# Shaping an antibody Fv against a fission yeast J domain

The target is the J domain of C63.13, an uncharacterized protein from Schizosaccharomyces pombe. The site is a mostly helical surface where lysines and glutamates lie among tyrosines and a leucine.

Target sequence: DYYAILNITPKASAEEIKYAYKKAALETHPDRVSPSARARATEQFQLVNEAYYVLSDNSRRAQYDRES

Starting antibody Fv: VH: QVQLVQSGAEVKKPGSSVKVSCKASGYTFSSYDLEWVRQAPGQGLEWMGIILLRENLIDYNQRFKGRVTITADESTSTAYMELSSLRSEDTAVYYCARIIGPFDDGLGLWGQGTLVTVSS VL: DIVMTQTPLSLSVTPGQPASISCRSSQSLLMFNGTSSLHWYLQKPGQSPQLLIYEVSKRASGVPDRFSGSGSGTDFTLKISRVEAEDVGVYYCMQTAQFPYTFGQGTKLEIK

Co-folded model of the target and the binder:
């Protein structure tokens, strides 16, 4: 669930999605965590990027919402 | 009046620390990200770090290698930047700046700057 | 880190004439939503920087419409359609596509 990955609701505005990405990218970026946590952070960062790719575009978001 | 007012100029010796304050007024302090930028004499702008006040999340430019600490006191609407282990190359004007809107990234409001001089 | 390269580093302009400043990034600033995280500032002599343009082309409040921004991805331009004496100072581009945020080295604009 992409909304859960970004910690927002399906009613989030485009601006809220953008800001949620900024927050999530900070929390999960592999360069910002200890070396022992880097593999986990990389996986989470990839999920965050995937969620933002889908939710930040009106067309991709609408398709996602229909299939969910 | 919406403004950021910084503490006054400081003269420091190498190896010491400096803590610059940035007091916000005229807007809801906790609703906007706040960033620190410095400028050495005759040089360009260098990004030091950010605090996402809504989230209490902080990020630093890693070139400072843990020498910078950003904090905030919401009860006084004041942010702080502390730079430790000062070197002569840390001589610069230090600015605090706020994003233009709650969801934007451009820095629309700037403090007046604080000159920190590190004499060797 | 994303390196921002401005050209020219200095320019001298006759009042009333246009000016153009280029900013290039070492990596794309294009966000997944199709916008680019590139902003322009002017630092007038003796002053703090002030925001001119954010998100490539949006003018900040109070900025005259003779200032415009364009570009996408890695290549961005700030244009001043008719330079005035008050436009003197150093112009900086800034990327906010990824941490750490970075600035271009600055372009000094003078009146000749």

Every structure and binding outcome described here comes from computational prediction, not measurement. Binder residues are labelled VH or VL, and unlabelled residues belong to the target. Numbering is sequential along each chain.

In the starting model, VH CDR-H2 lies over Tyr19, Lys23, Leu26, Glu27 and Arg32. VH Asp33 and VH Asp105 pair with Lys22, and VL Glu55 pairs with Lys18. VL CDR-L1 reaches another patch around Tyr52. Each variant is made from the running best, initially this design, and compared with it.

## CDR-H2 at Tyr19 and Lys23

The first variant puts asparagine in place of VH Arg54, which rests against Tyr19. In the prediction, this change appears to compromise binding, and it is not kept. Asparagine only grazes the ring, and Tyr19 also loses its hydrogen bond with VH Asp33 and its packing with VH Phe103. A new salt bridge between VH Asp105 and Lys18 apparently cannot make up for the looser fit.

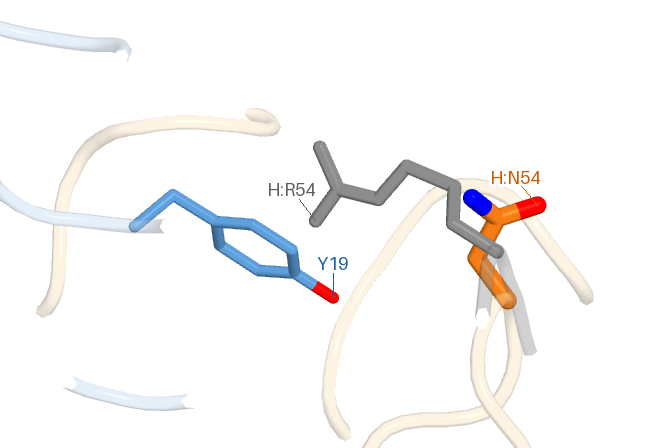
Asparagine in place of VH Arg54 beside Tyr19, with the old side chain gray, the new one orange and target residues blue. In every panel, a dashed line is a polar contact in that particular model; the discussion ignores those that don't recur across predictions.

Next comes aspartate in place of VH Glu55, which lies against Lys23 and forms a salt bridge with it. In essence, the change moves predicted binding nowhere, so the starting design stays. Aspartate holds on to Lys23 and adds packing and a hydrogen bond with Tyr19. VH Asp33 loses its own hydrogen bond to Tyr19, which suggests an even trade.

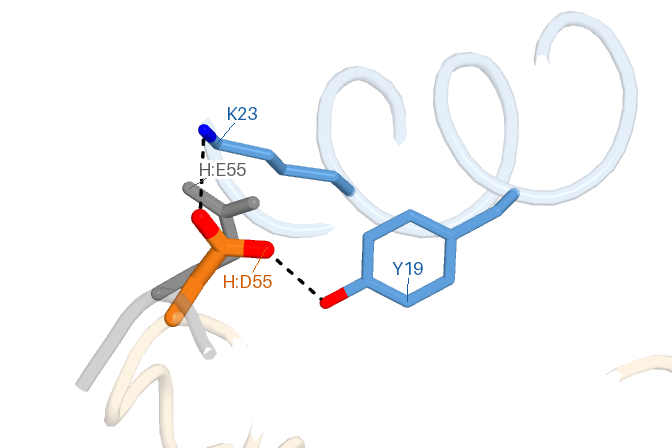
Aspartate in place of VH Glu55, with Tyr19 and Lys23.

Proline in place of VH Leu52 alters a side chain nestled among Tyr19, Lys23 and Leu26. For this variant, the computed strength of binding shrinks, and leucine stays. Proline makes no lasting contact and the Fv shifts: VH Asp33 switches from Lys22 to Lys23, which VH Glu55 releases. The leucine probably helps hold the loop in register.

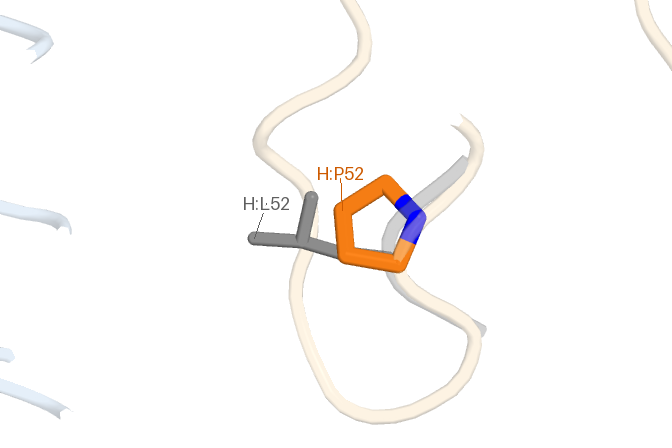
Proline in place of VH Leu52, with the old binder laid onto the new pose.

## CDR-L1 and CDR-H2 on their separate patches

Asparagine in place of VL Phe32 changes a residue whose ring meets Asn49, Tyr52 and Tyr53 and whose backbone hydrogen-bonds to Arg60. The point to note is that this weakens the modelled interaction, so it is set aside. Asparagine merely brushes Ser56, and VH Asp33 loses its hydrogen bond to Tyr19. A small amide likely cannot cover this aromatic patch as a ring does.

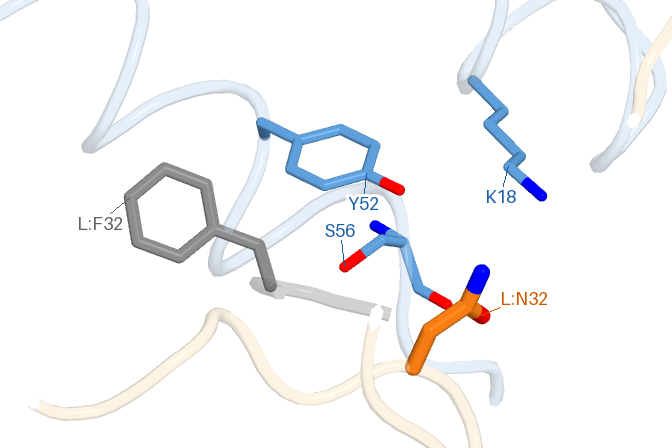
Asparagine in place of VL Phe32, with Lys18, Tyr52 and Ser56, and the old binder laid onto the new pose.

The next variant combines tyrosine in place of VH Arg54, which touches Tyr19, with methionine in place of VH Leu57, which touches Lys23 and Glu27. This is one to drop, as it is predicted to bind far worse. The Fv can no longer be placed reliably on the target, so no contacts explain the loss and neither change can be singled out.

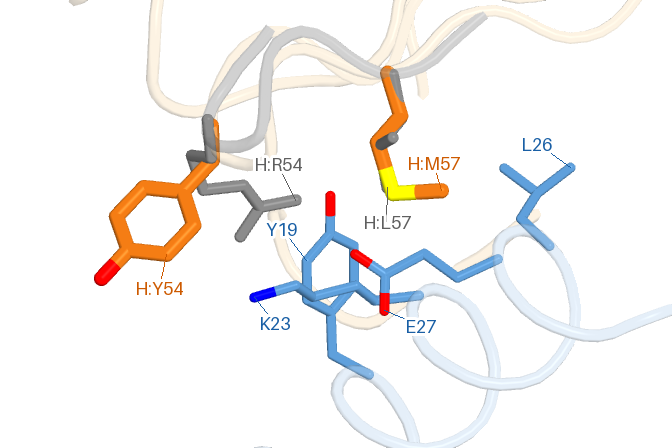
Tyrosine in place of VH Arg54 and methionine in place of VH Leu57, laid onto the earlier design's pose, with Tyr19, Lys23, Leu26 and Glu27.

Aspartate in place of VL Asn33 adds a charge to a position that leans on Ser56. In this variant, the predicted bond with the target is stronger than in the running best, and the change is carried forward. Aspartate still leans on Ser56, while VH Phe103 loses its backbone hydrogen bond to Lys18, so the contacts do not explain the gain. Longer-range attraction to the site's basic residues is one possibility.

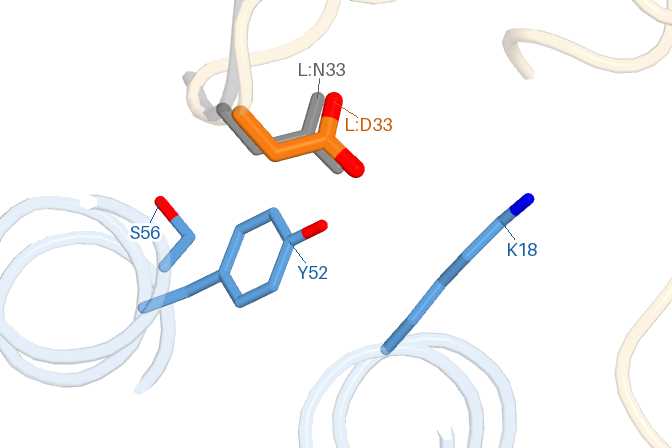
Aspartate in place of VL Asn33, with Lys18, Tyr52 and Ser56.

## The VH loops from Glu15 to Arg32

Phenylalanine in place of VH Asp59 swaps a carboxylate for a ring at a position that now touches Leu26. According to the models, the change appears to compromise binding severely, and it is not kept. The ring settles on Glu27 and Arg32 as the Fv shifts. VH Asp33 and VH Asp105 pair with Lys23, and VH Leu52 leaves Tyr19. The loss may owe more to this displacement than to the ring's own contacts.

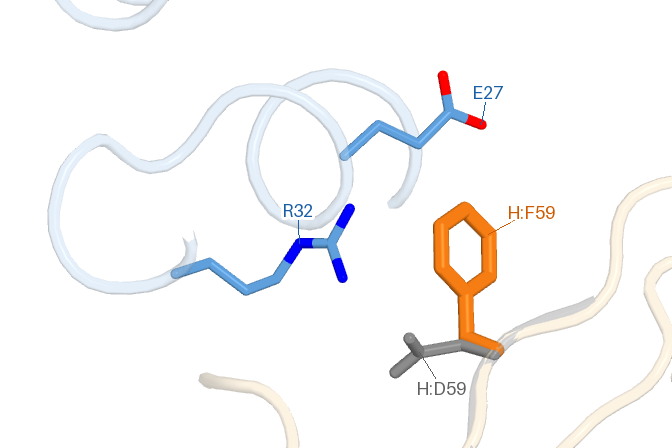
Phenylalanine in place of VH Asp59, with Glu27 and Arg32, and the old binder laid onto the new pose.

Glutamate in place of VH Asp105 lengthens the CDR-H3 side chain that forms a salt bridge with Lys22. Put simply, this pushes predicted binding downward, and aspartate stays. Glutamate only skims Lys18 and Lys22. The charge is unchanged, so the extra methylene probably puts the carboxylate out of position.

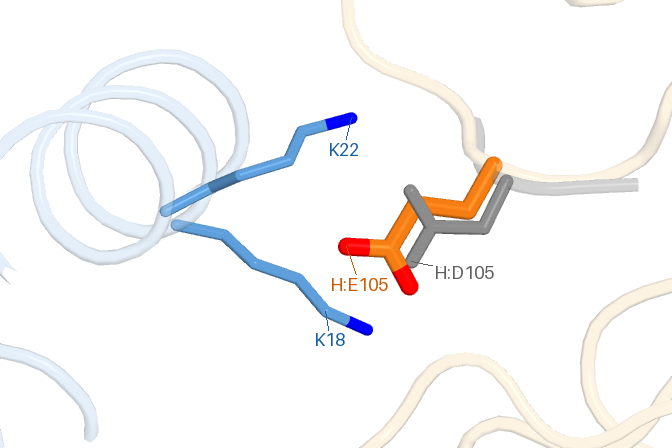
Glutamate in place of VH Asp105, with Lys18 and Lys22.

Aspartate in place of VH Glu55, the partner of Lys23, now returns alongside glutamate in place of VH Ile58, which hardly reaches Arg32. For this variant, the computed strength of binding grows, and both changes join the running best.

VH Asp55 again engages Tyr19 and Lys23, while VH Glu58 makes only glancing contact with Leu26 and Arg32. VH Phe103 regains its backbone hydrogen bond to Lys18, though VH Asp33 leaves Tyr19 and VH Leu57 leaves Lys23. The aspartate alone is neutral in the starting design, which points to the glutamate or the combination, but no variant separates these possibilities.

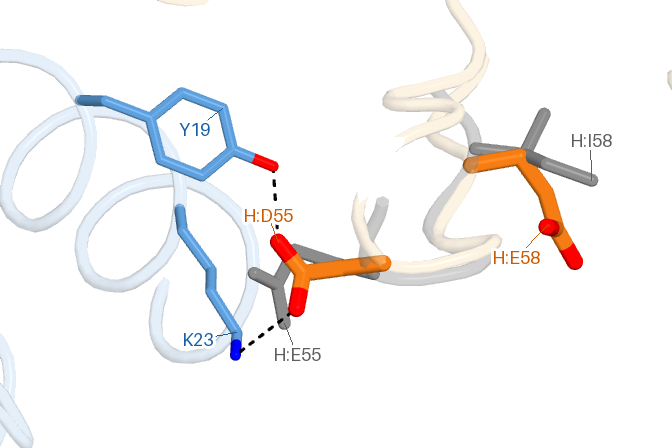
Aspartate in place of VH Glu55 and glutamate in place of VH Ile58, with Tyr19 and Lys23.

Isoleucine in place of VH Leu57 moves the branch point of a side chain now lying on Leu26 and Glu27. What matters about this change is that it leaves the predicted interaction about as it is, so leucine stays. Isoleucine touches the same residues, suggesting that either aliphatic shape fits.

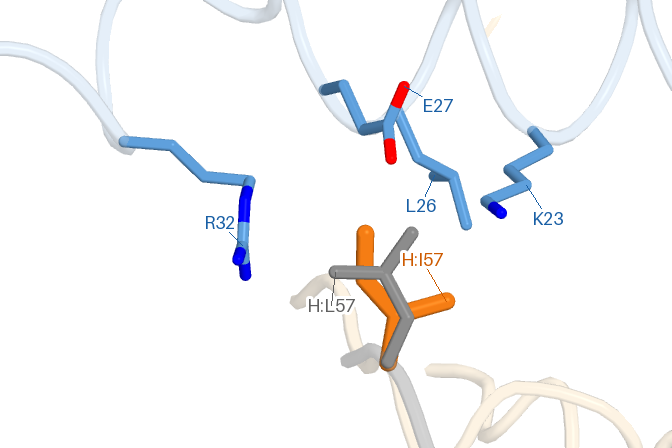
Isoleucine in place of VH Leu57, with Lys23, Leu26, Glu27 and Arg32.

Histidine in place of VH Phe103 alters a residue that packs against Glu15 and Tyr19 and hydrogen-bonds through its backbone to Lys18. The variant is dropped, since it is expected to bind far worse. Histidine retains only Glu15, and VL Phe32 loses its backbone hydrogen bond to Arg60. The smaller, more polar ring seems a poor partner for Tyr19.

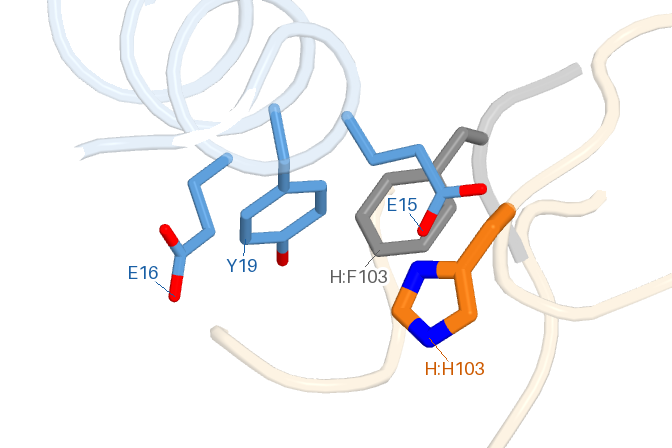
Histidine in place of VH Phe103, with Glu15, Glu16 and Tyr19.

Another variant puts asparagine in place of the same VH Phe103, together with proline in place of VH Glu58, which brushes Leu26 and Arg32. Here the modelled bond with the target is weaker than in the running best, and neither change is kept.

The proline backbone hydrogen-bonds to Arg32. Asparagine touches Glu15, hydrogen-bonds to its backbone and preserves the link to Lys18. As with histidine, however, the Tyr19 packing and the bond from VL Phe32 to Arg60 disappear. Losing the phenyl ring is a plausible cause, although the proline's share is unknown.

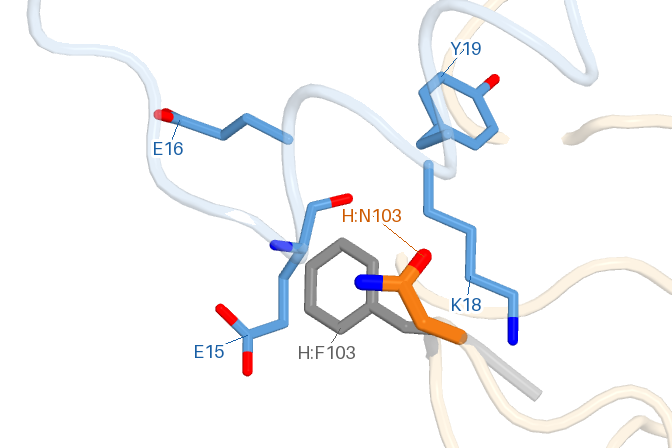
Asparagine in place of VH Phe103, with Glu15, Glu16, Lys18 and Tyr19.

Phenylalanine in place of VH Asp59, which still touches Leu26, is now tried in the design carrying VH Asp55 and VH Glu58. In the prediction, the change appears to boost binding, and the variant becomes the running best. The ring packs against Leu26, His29 and Asp31, and VH Leu57 recovers Lys23.

Only VH positions 55 and 58 distinguish this variant from the earlier one in which the same ring displaces the Fv. One or both presumably let the loop seat it, showing how strongly a change can depend on its neighbors.

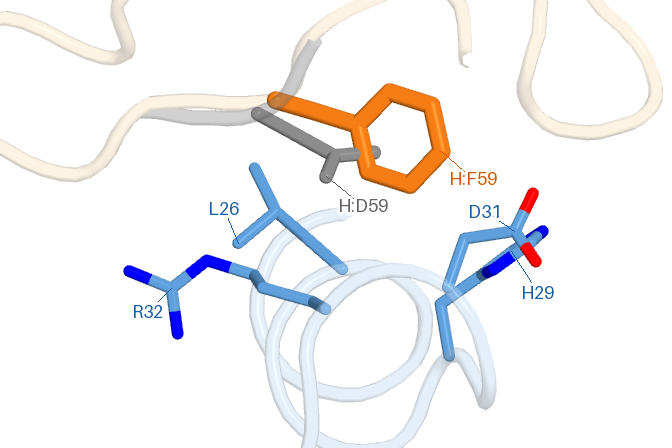
Phenylalanine in place of VH Asp59, with Leu26, His29, Asp31 and Arg32.

Glutamine in place of VH Leu52 brings an amide to the position packed among Tyr19, Lys23 and Leu26. In short, this pushes computed binding sharply downward, and leucine stays. Glutamine scarcely meets Tyr19 and Lys23. VH Asp55 stops packing against Tyr19, VH Leu57 leaves Leu26, and VH Phe103 loses its hydrogen bond to Lys18. Taken with the proline result, this suggests a need for both nonpolar character and leucine's reach.

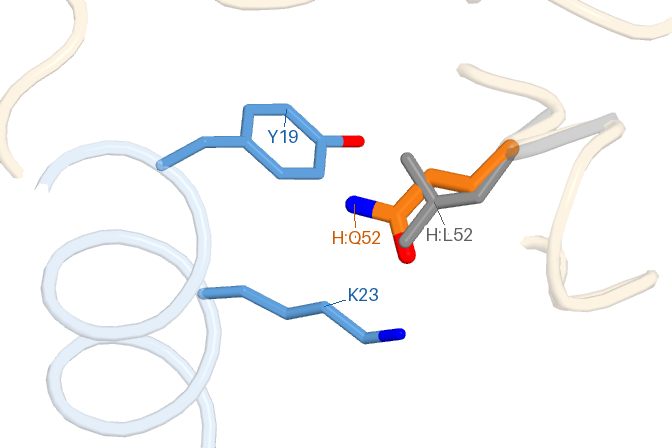
Glutamine in place of VH Leu52, with Tyr19 and Lys23, and the old binder laid onto the new pose.

Threonine in place of VH Glu58, whose backbone now hydrogen-bonds to Arg32, comes with aspartate in place of VH Phe59, which covers Leu26, His29 and Asp31. For this variant, the predicted strength of binding shrinks, and the running best stands. Threonine keeps the backbone bond, while aspartate touches Leu26 and forms a salt bridge with Arg32. The packing against His29 and Asp31 goes, as does a backbone hydrogen bond from VL Phe99 to His29. Those losses may outweigh the salt bridge, though threonine could also contribute.

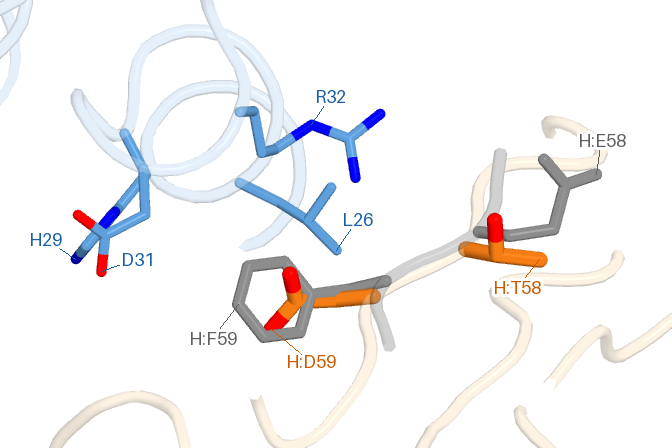
Threonine in place of VH Glu58 and aspartate in place of VH Phe59, with Leu26, His29, Asp31 and Arg32.

Glutamine in place of VH Asp104 removes a charge that only grazes Lys18 and Lys22. The thing to notice is that this leaves the modelled interaction essentially alone, and the change is not adopted. Glutamine has no persistent target contact, so this side chain probably contributes little.

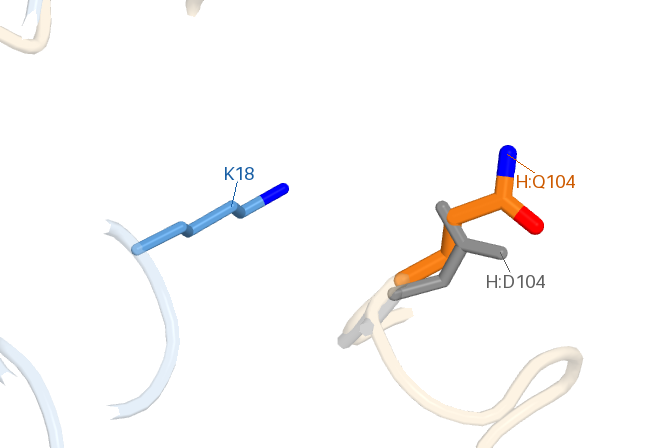
Glutamine in place of VH Asp104, with Lys18.

## The whole interface

The best design overall has aspartate in place of VH Glu55, glutamate in place of VH Ile58, phenylalanine in place of VH Asp59 and aspartate in place of VL Asn33. It is predicted to bind far better than the starting design, and its interface is modelled with confidence.

Final sequence: VH: QVQLVQSGAEVKKPGSSVKVSCKASGYTFSSYDLEWVRQAPGQGLEWMGIILLRDNLEFYNQRFKGRVTITADESTSTAYMELSSLRSEDTAVYYCARIIGPFDDGLGLWGQGTLVTVSS VL: DIVMTQTPLSLSVTPGQPASISCRSSQSLLMFDGTSSLHWYLQKPGQSPQLLIYEVSKRASGVPDRFSGSGSGTDFTLKISRVEAEDVGVYYCMQTAQFPYTFGQGTKLEIK

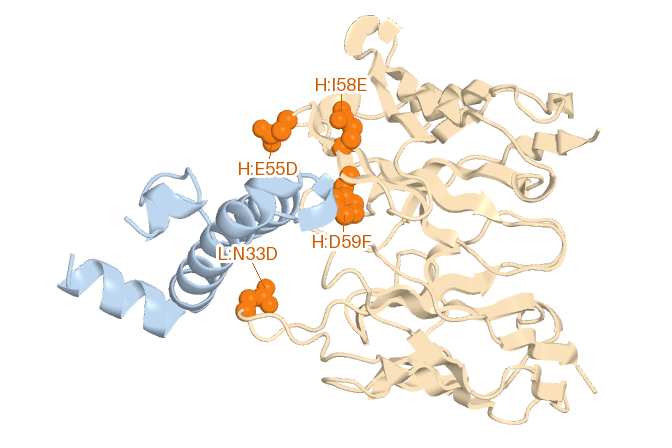
The whole final complex, with the target pale blue, the binder pale orange and side chains that differ from the start as orange spheres.

The predictions favor nonpolar anchors surrounded by well-placed acids. The anchors are VH Leu52 among Tyr19, Lys23 and Leu26, VH Phe103 against Glu15 and Tyr19, and VL Phe32 on the Tyr52 patch. VH Arg54 adds cover for Tyr19, and VH position 57 accepts leucine or isoleucine. Phenylalanine at VH position 59 extends the interface to His29 and Asp31, but is favored only in the background containing VH Asp55 and VH Glu58.

Among the acids, VL Glu55 meets Lys18, VH Asp33 and VH Asp105 meet Lys22, and VH Asp55 meets Lys23. Aspartate is also preferred to asparagine at VL position 33. The models argue against making the anchors smaller or more polar, trading VH Arg54 for a short amide, or lengthening VH Asp105. They also disfavor the variants that shift the Fv so that VH Asp33 leaves Lys22 for Lys23.